The target was a NUDIX hydrolase from the Asgard group.

Target sequence: MWWYSLYLAVDGILFREGEVLLIRRAGRTFHNYWALPGGRVEEGETVEEALIREIKEEVGVNAIPAAILGVYSNPERDPRGHTISIVFICNFSGEPSAGSDAAMCQLVSLSKALTLPLAFDHHQILTNFKRWLTTKETFWSTKVK

Starting minibinder: DDDFDDEESFEVMKQRLRKKAEEKGVSPEEAERIIDRARRAWRAGDLAAAFDILIRALKRLSQ

Predicted starting complex, target first:
Amino acid sequence: MWWYSLYLAVDGILFREGEVLLIRRAGRTFHNYWALPGGRVEEGETVEEALIREIKEEVGVNAIPAAILGVYSNPERDPRGHTISIVFICNFSGEPSAGSDAAMCQLVSLSKALTLPLAFDHHQILTNFKRWLTTKETFWSTKVK
Amino acid sequence: DDDFDDEESFEVMKQRLRKKAEEKGVSPEEAERIIDRARRAWRAGDLAAAFDILIRALKRLSQ
């Protein structure tokens, strides 16, 4: 017998004029780290539905998915449990405002974002996004050893 | 949303730290000293600090 501990999440790179939208985490894990907005896919949702819902909840904007950057599936990427993330690149409309679950949200330049204390594997995700801006390549299934 | 329970997360992270330490040749005693620091923060009610101790240790072992 086995019990399920594998989760599916989505994260959004909301990019506008050289800046990405980040949240500052209020929760107990990675407290005060910066992160991409996102969350778990719930039963009955497509991945893009989950993304749009989570972005609206966390940063108050309407995400418009434009591409998938990649699938981030290292079993250790979330130290709390095995979580796979599908990462979208998004346009968005509306003015960002932090939801009740985030300490704050902020548009920051991509270069600044890469200097911040980023949660999970989000530094690697943004590093890959920087390459995507020139190459349009996608990323998947990374185990680091 | 509390999809991850704090107590369960703490146990998983301790287990992952023990496993990573073994893989990297760090003694079980050193791993347990780190875990004891995290456990003291946990018992003091500072769950954010407890998690951060384990997260930083996992990051160090992964470099």

All structures and outcomes here were computed, not measured.

The first variant changed binder R to E at position 37 (helix 2) and A to S at position 48 (helix 3). R37 had no stable target contact, while A48 rested against target H31. Predicted binding was essentially unchanged, so the starting design stayed the incumbent. S48 still met H31, suggesting that either small residue could serve.

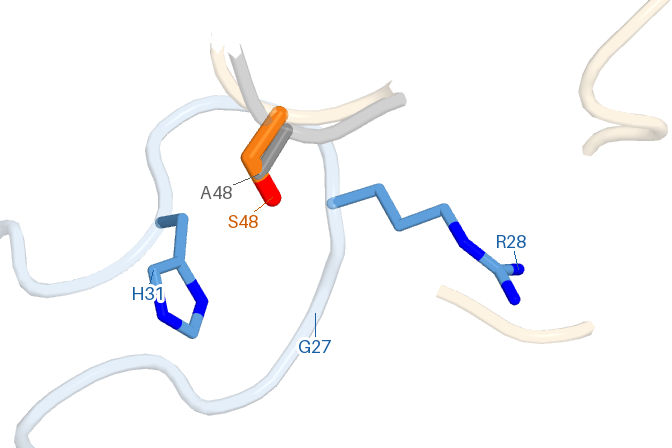
A to S at position 48 near target G27, R28 and H31, with the old side chain gray, the new orange and the target blue. Here and below, any dashes link polar atoms that lie close in one sampled model; the discussion ignores those that don't recur across predictions.

Next came R to Y at position 16 (helix 1), R to F at 56 and K to I at 59 (both helix 3). R16 had hydrogen-bonded to the backbone of target P75 and D78; the others grazed target Y33. Predicted binding was greatly reduced, with no reliable placement of the binder. A rigid ring may have fitted poorly against that target loop, though no edit was isolated.

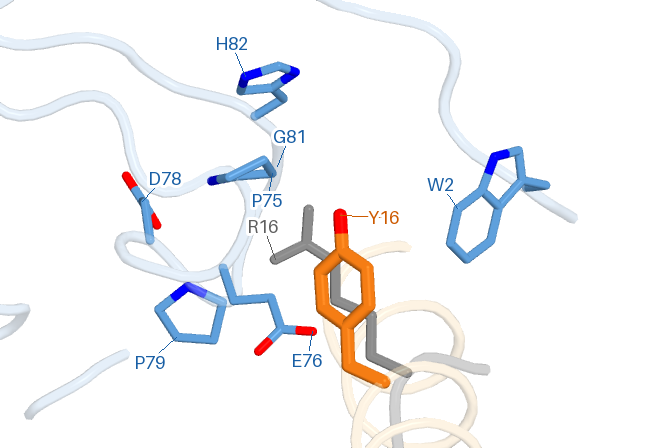
R to Y at position 16, beside target P75, D78 and P79.

M to G at position 13 (helix 1) was paired with L to Y at 47 (helix 3). M13 had leaned on target P79 and R80, and L47 on target R28. The pair was predicted to bind far more weakly and gave no trustworthy complex. Glycine removes side-chain packing and destabilizes helices, which may have contributed.

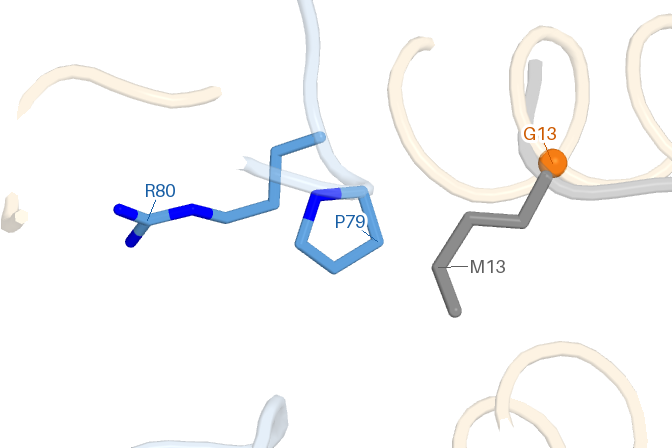
M to G at position 13, beside target P79 and R80.

Another variant combined V to D at position 12 with R to W at 16. V12 had brushed target P79 and R80, on the loop that R16 bonded to. This was predicted to diminish binding sharply, leaving the pose uncertain. Burying a charge or accommodating a bulky ring could each have been costly.

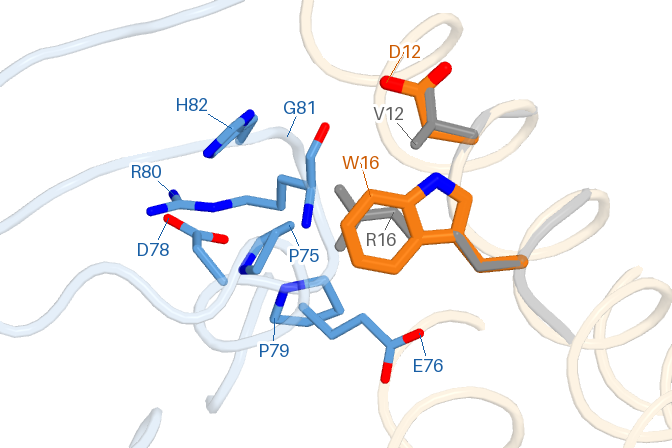
R to W at position 16 and V to D at 12, overlaid on the earlier pose near target P79 and R80.

Then came R to L at position 16, E to R at 23 (helix 1) and A to P at 48. R16 had held the target loop's backbone, E23 lay near the like-charged target E76, and A48 met target H31. Predicted binding was improved, making this the incumbent. L16 packed against target E76 and P79, R23 formed a salt bridge with E76, and P48 touched target R28 and H31. Turning repulsion into attraction plausibly helped, and R16's hydrogen bonds were dispensable in this combination.

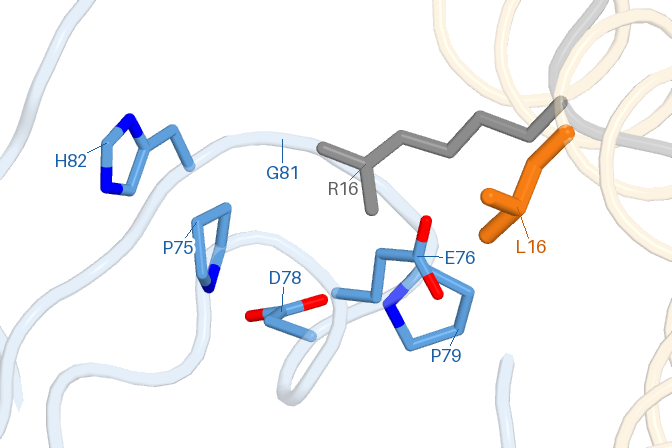
R to L at position 16, beside target E76 and P79.

D to T at position 6 (helix 1) accompanied F to W at 51 (helix 3). D6 had formed a salt bridge with target R28, and F51 lay against target R28 and T29. Predicted binding was much reduced, and no dependable pose emerged. Lost charge pairing or crowding by the larger ring could explain it.

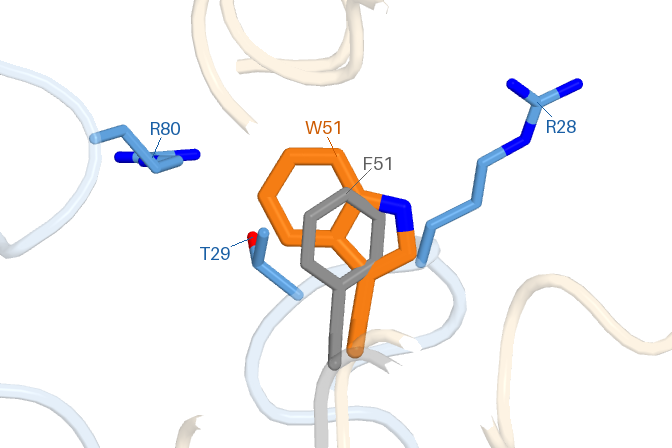
F to W at position 51, beside target R28, T29 and R80.

The next edits were D to S at position 3, in the binder's N-terminal loop, and M to V at 13. D3 had paired with target R40, and M13 touched target P79. The variant was predicted to bind much more weakly and could not be placed reliably. Serine lacks the charge and valine the reach of the originals, so either may have mattered.

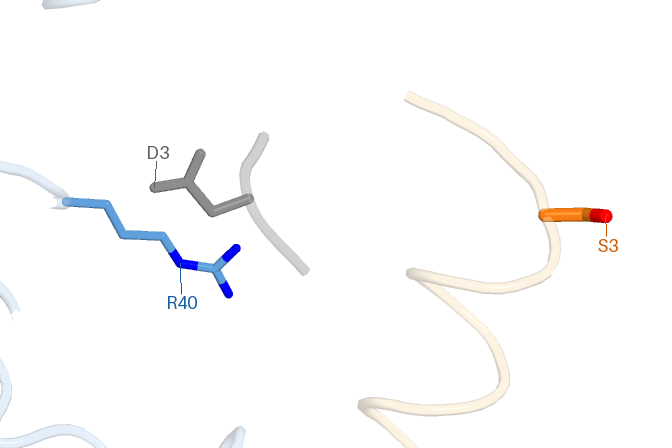
D to S at position 3, overlaid on the earlier pose near target R40.

In helix 1, D to E at position 6 came with E to Y at 8. D6 had paired with target R28, while E8 skimmed target W2. Predicted binding was reduced. E6 kept the salt bridge and Y8 lay against target Y4, so the contacts did not explain the decline.

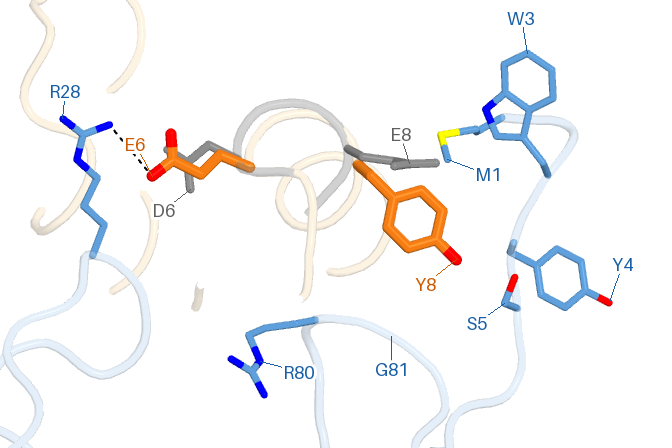
E to Y at position 8 and D to E at 6, with target Y4 and R28.

V to I at position 12 and L to E at 47 altered a light contact with target P79 and R80 and a packing contact with target R28, respectively. They were predicted to diminish binding. Yet I12 packed against R80, and E47 added a salt bridge to R28. Stripping water from the glutamate may have cost more than the pairing returned.

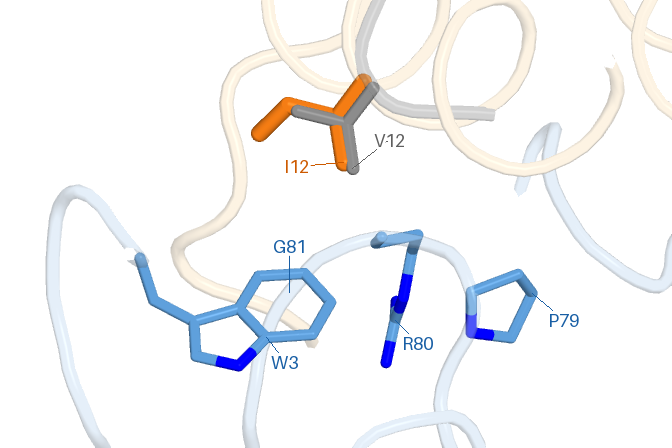
V to I at position 12, beside target P79 and R80.

F to D at position 4 was tried with R to P at 56. F4 had nestled among target Y7, R40, R80 and G81, whereas R56 hardly reached target Y33. Predicted binding was severely reduced, without a credible pose. Losing aromatic packing and putting proline inside helix 3 were both plausible causes.

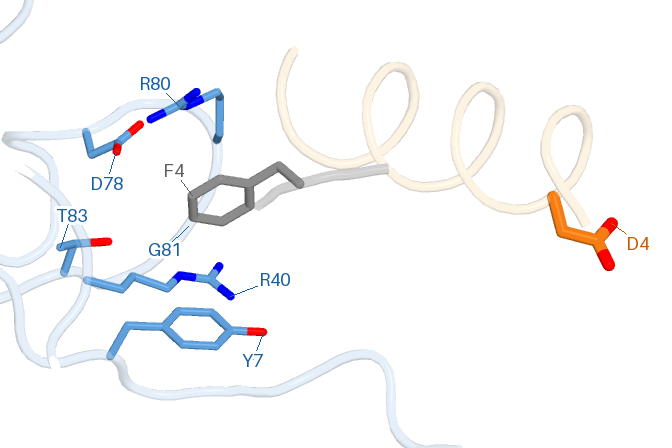
F to D at position 4, overlaid on the earlier pose near target Y7, R40 and R80.

D to L at position 1 followed, with L to Y at 58 (helix 3). D1 had made salt bridges to target R25 and R80; L58 grazed target P79. This variant was predicted to bind far more weakly, its placement unresolved. Removing an acid from that basic patch may have contributed.

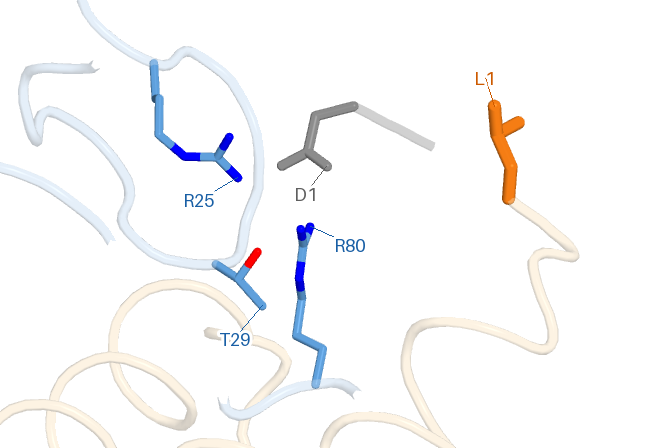
D to L at position 1, overlaid on the earlier pose near target R25 and R80.

S to R at position 9 (helix 1) was combined with D to E at 52 (helix 3). S9 had sat against target R80, and D52 hydrogen-bonded to target Y33. Predicted binding was greatly reduced, with no convincing complex. A long, positive side chain beside R80 could have caused both crowding and repulsion.

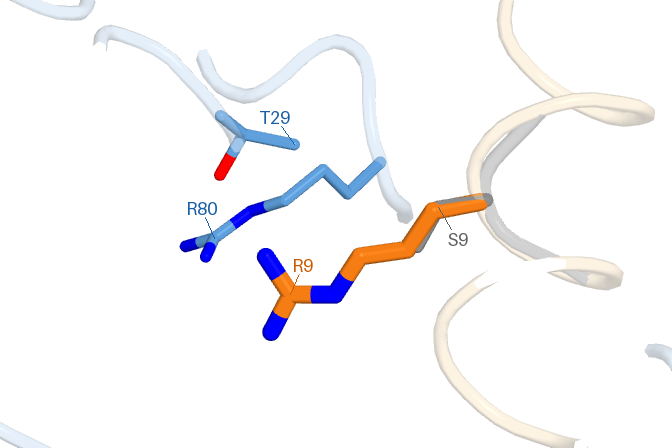
S to R at position 9, overlaid on the earlier pose near target T29 and R80.

D to E at position 52 appeared again, now with L to W at 58. The old residues had bonded to target Y33 and brushed target P79, respectively. The pair was predicted to boost binding and entered the incumbent. E52 kept the hydrogen bond and added packing against Y33. W58 contacted target F30, R77, P79 and F120 and hydrogen-bonded to the backbone of target E76, probably filling space that leucine had left empty. The result also pointed to R9 as the previous variant's likelier problem.

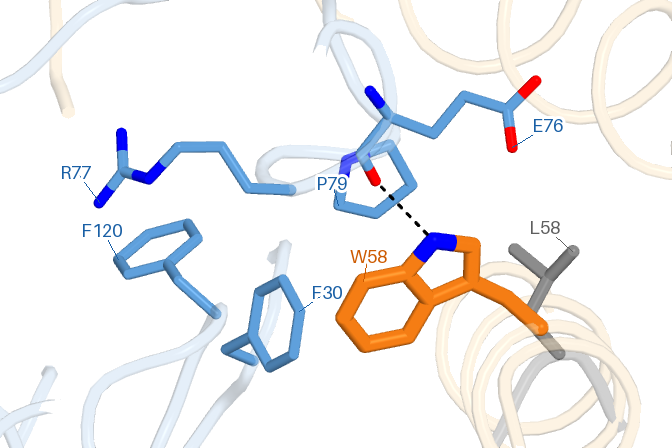
L to W at position 58, among target F30, E76, R77, P79 and F120.

The next variant carried D to S at position 2, K to R at 19 and F to V at 51. D2 had skimmed target D101, K19 paired with target E76, and F51 covered target R28 and T29. Predicted binding was sharply reduced, and the pose was unreliable. Together with the tryptophan variant, this hinted that position 51 suited phenylalanine's size, although neither edit was tested alone.

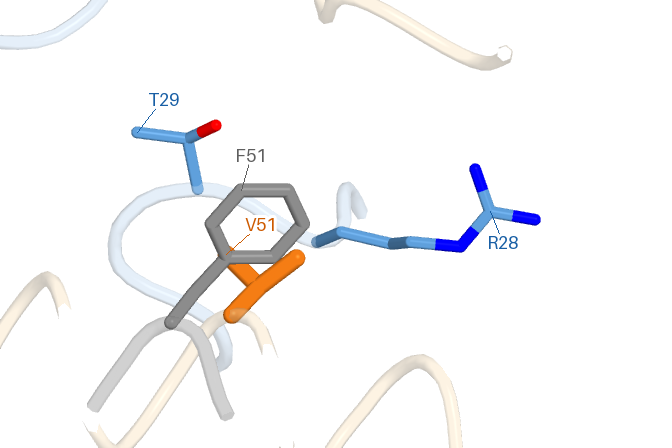
F to V at position 51, beside target R28 and T29.

E to D at position 8 and L to T at 47 replaced residues lying against target W2 and R28, respectively. They were predicted to diminish binding greatly. D8 had no lasting contact, T47 hydrogen-bonded to R28, and binder S9, V12 and L16 lost packing against target R80 or E76. The shorter side chains may have loosened the seating of helix 1.

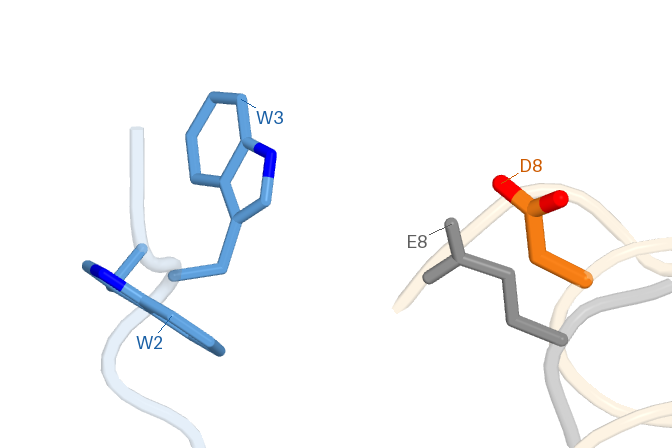
E to D at position 8, beside target W2 and W3.

V to N at position 12 came with P to I at 48. V12 had rested on target R80, and P48 on target R28 and H31. Predicted to bind more tightly, this variant became the incumbent. Both positions kept their partners, and N12 added a hydrogen bond to R80's backbone. Binder D3 gained a backbone hydrogen bond to target R40, and M13 reached target T29. The neutral amide may have helped by satisfying an exposed backbone group, though I48 could share the credit.

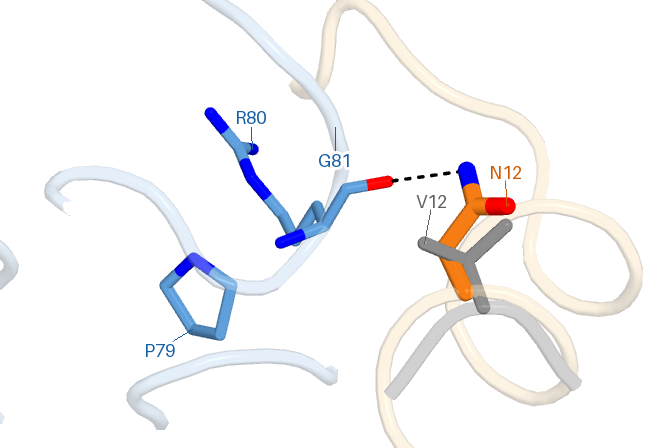
V to N at position 12, beside target P79, R80 and G81.

D to S at position 6, K to S at 20 and I to L at 48 followed. D6 and K20 had formed salt bridges with target R28 and E76, respectively, and I48 touched target R28 and H31. Predicted binding was reduced. L48 kept those contacts, but the serines scarcely reached their partners, making the lost bridges the likelier cause.

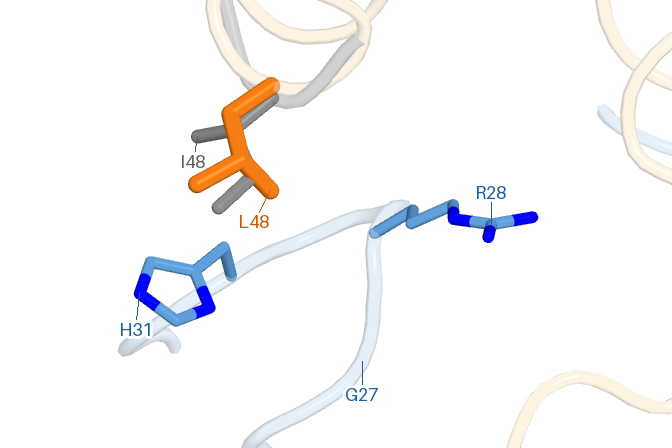
I to L at position 48, beside target G27, R28 and H31.

N to Y at position 12 was paired with R to E at 23. N12 had bonded to the backbone of target R80, and R23 paired with target E76. The variant was predicted to bind far more weakly. Y12 lay against target R28 and T29 instead, E23 had no stable partner, and binder D3, M13 and K20 lost contacts. Added bulk and reversed charge may have shifted the binder.

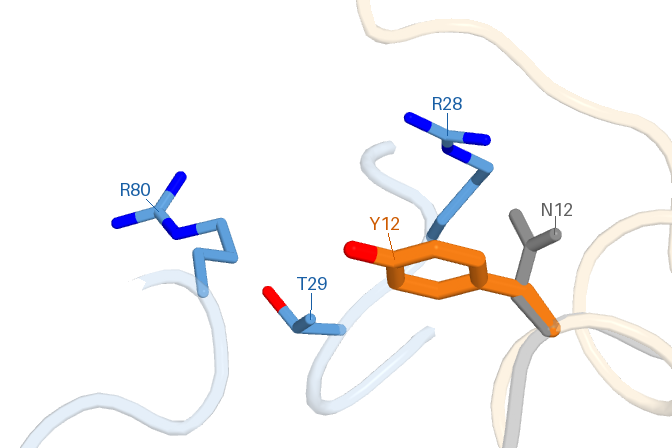
N to Y at position 12 near target R28, T29 and R80, with the old binder overlaid on the new pose.

D to T at position 1 accompanied E to F at 52. D1 had only grazed target R25, G27 and D101, while E52 hydrogen-bonded to target Y33. Predicted binding was greatly reduced. T1 brushed D101, and F52 met Y33 without a hydrogen bond. Binder D3 also lost its backbone bond to target R40, and these losses perhaps outweighed a new bond from K59 to the backbone of target L118.

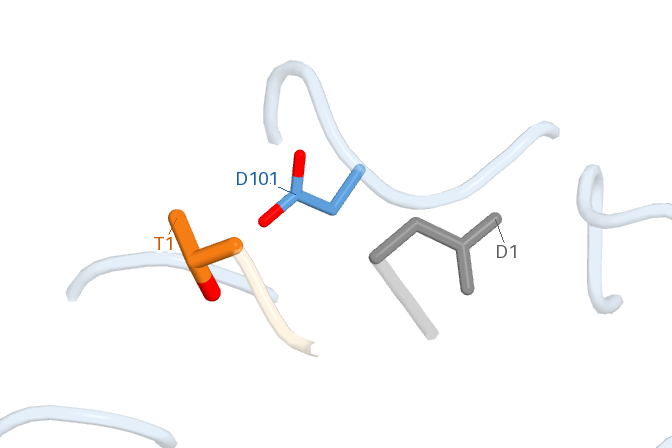
D to T at position 1 near target D101, with the old binder overlaid on the new pose.

The best design carried N12, L16, R23, I48, E52 and W58. It had a confidently modelled interface and was predicted to bind far more tightly than the start.

Final sequence: DDDFDDEESFENMKQLLRKKAERKGVSPEEAERIIDRARRAWRAGDLIAAFEILIRAWKRLSQ

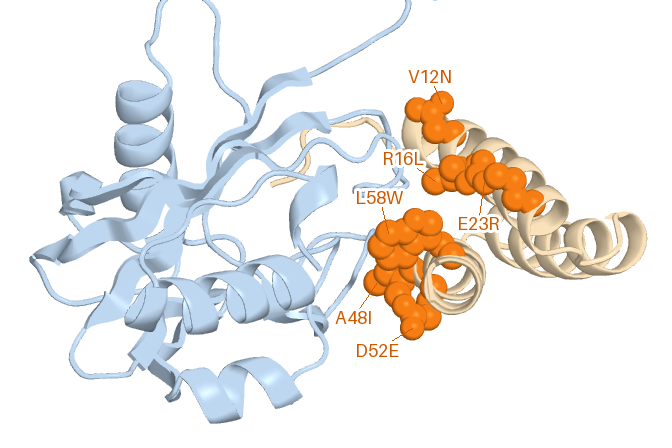
The final complex, with the target pale blue, the binder pale orange and side chains differing from the start as orange spheres.

Overall, the predictions favored matched charges: binder D3 and D6 facing target R40 and R28, and binder K20 and R23 facing target E76. Around the target's P79 and R80, they favored aromatic F4, small S9, hydrogen-bonding N12 and aliphatic M13 and L16. On helix 3, they favored hydrophobic L47, I48, F51 and I55 against target R28 to H31, a hydrogen-bond acceptor at 52 for target Y33, and tryptophan at 58 spanning target F30, P79 and F120.

Because edits always came in groups, the cautions are tentative. The predictions disfavored variants that removed the N-terminal acids or F4, put aromatics at 12 or 16, placed arginine at 9 or proline at 56, shortened M13, or replaced L47 or F51.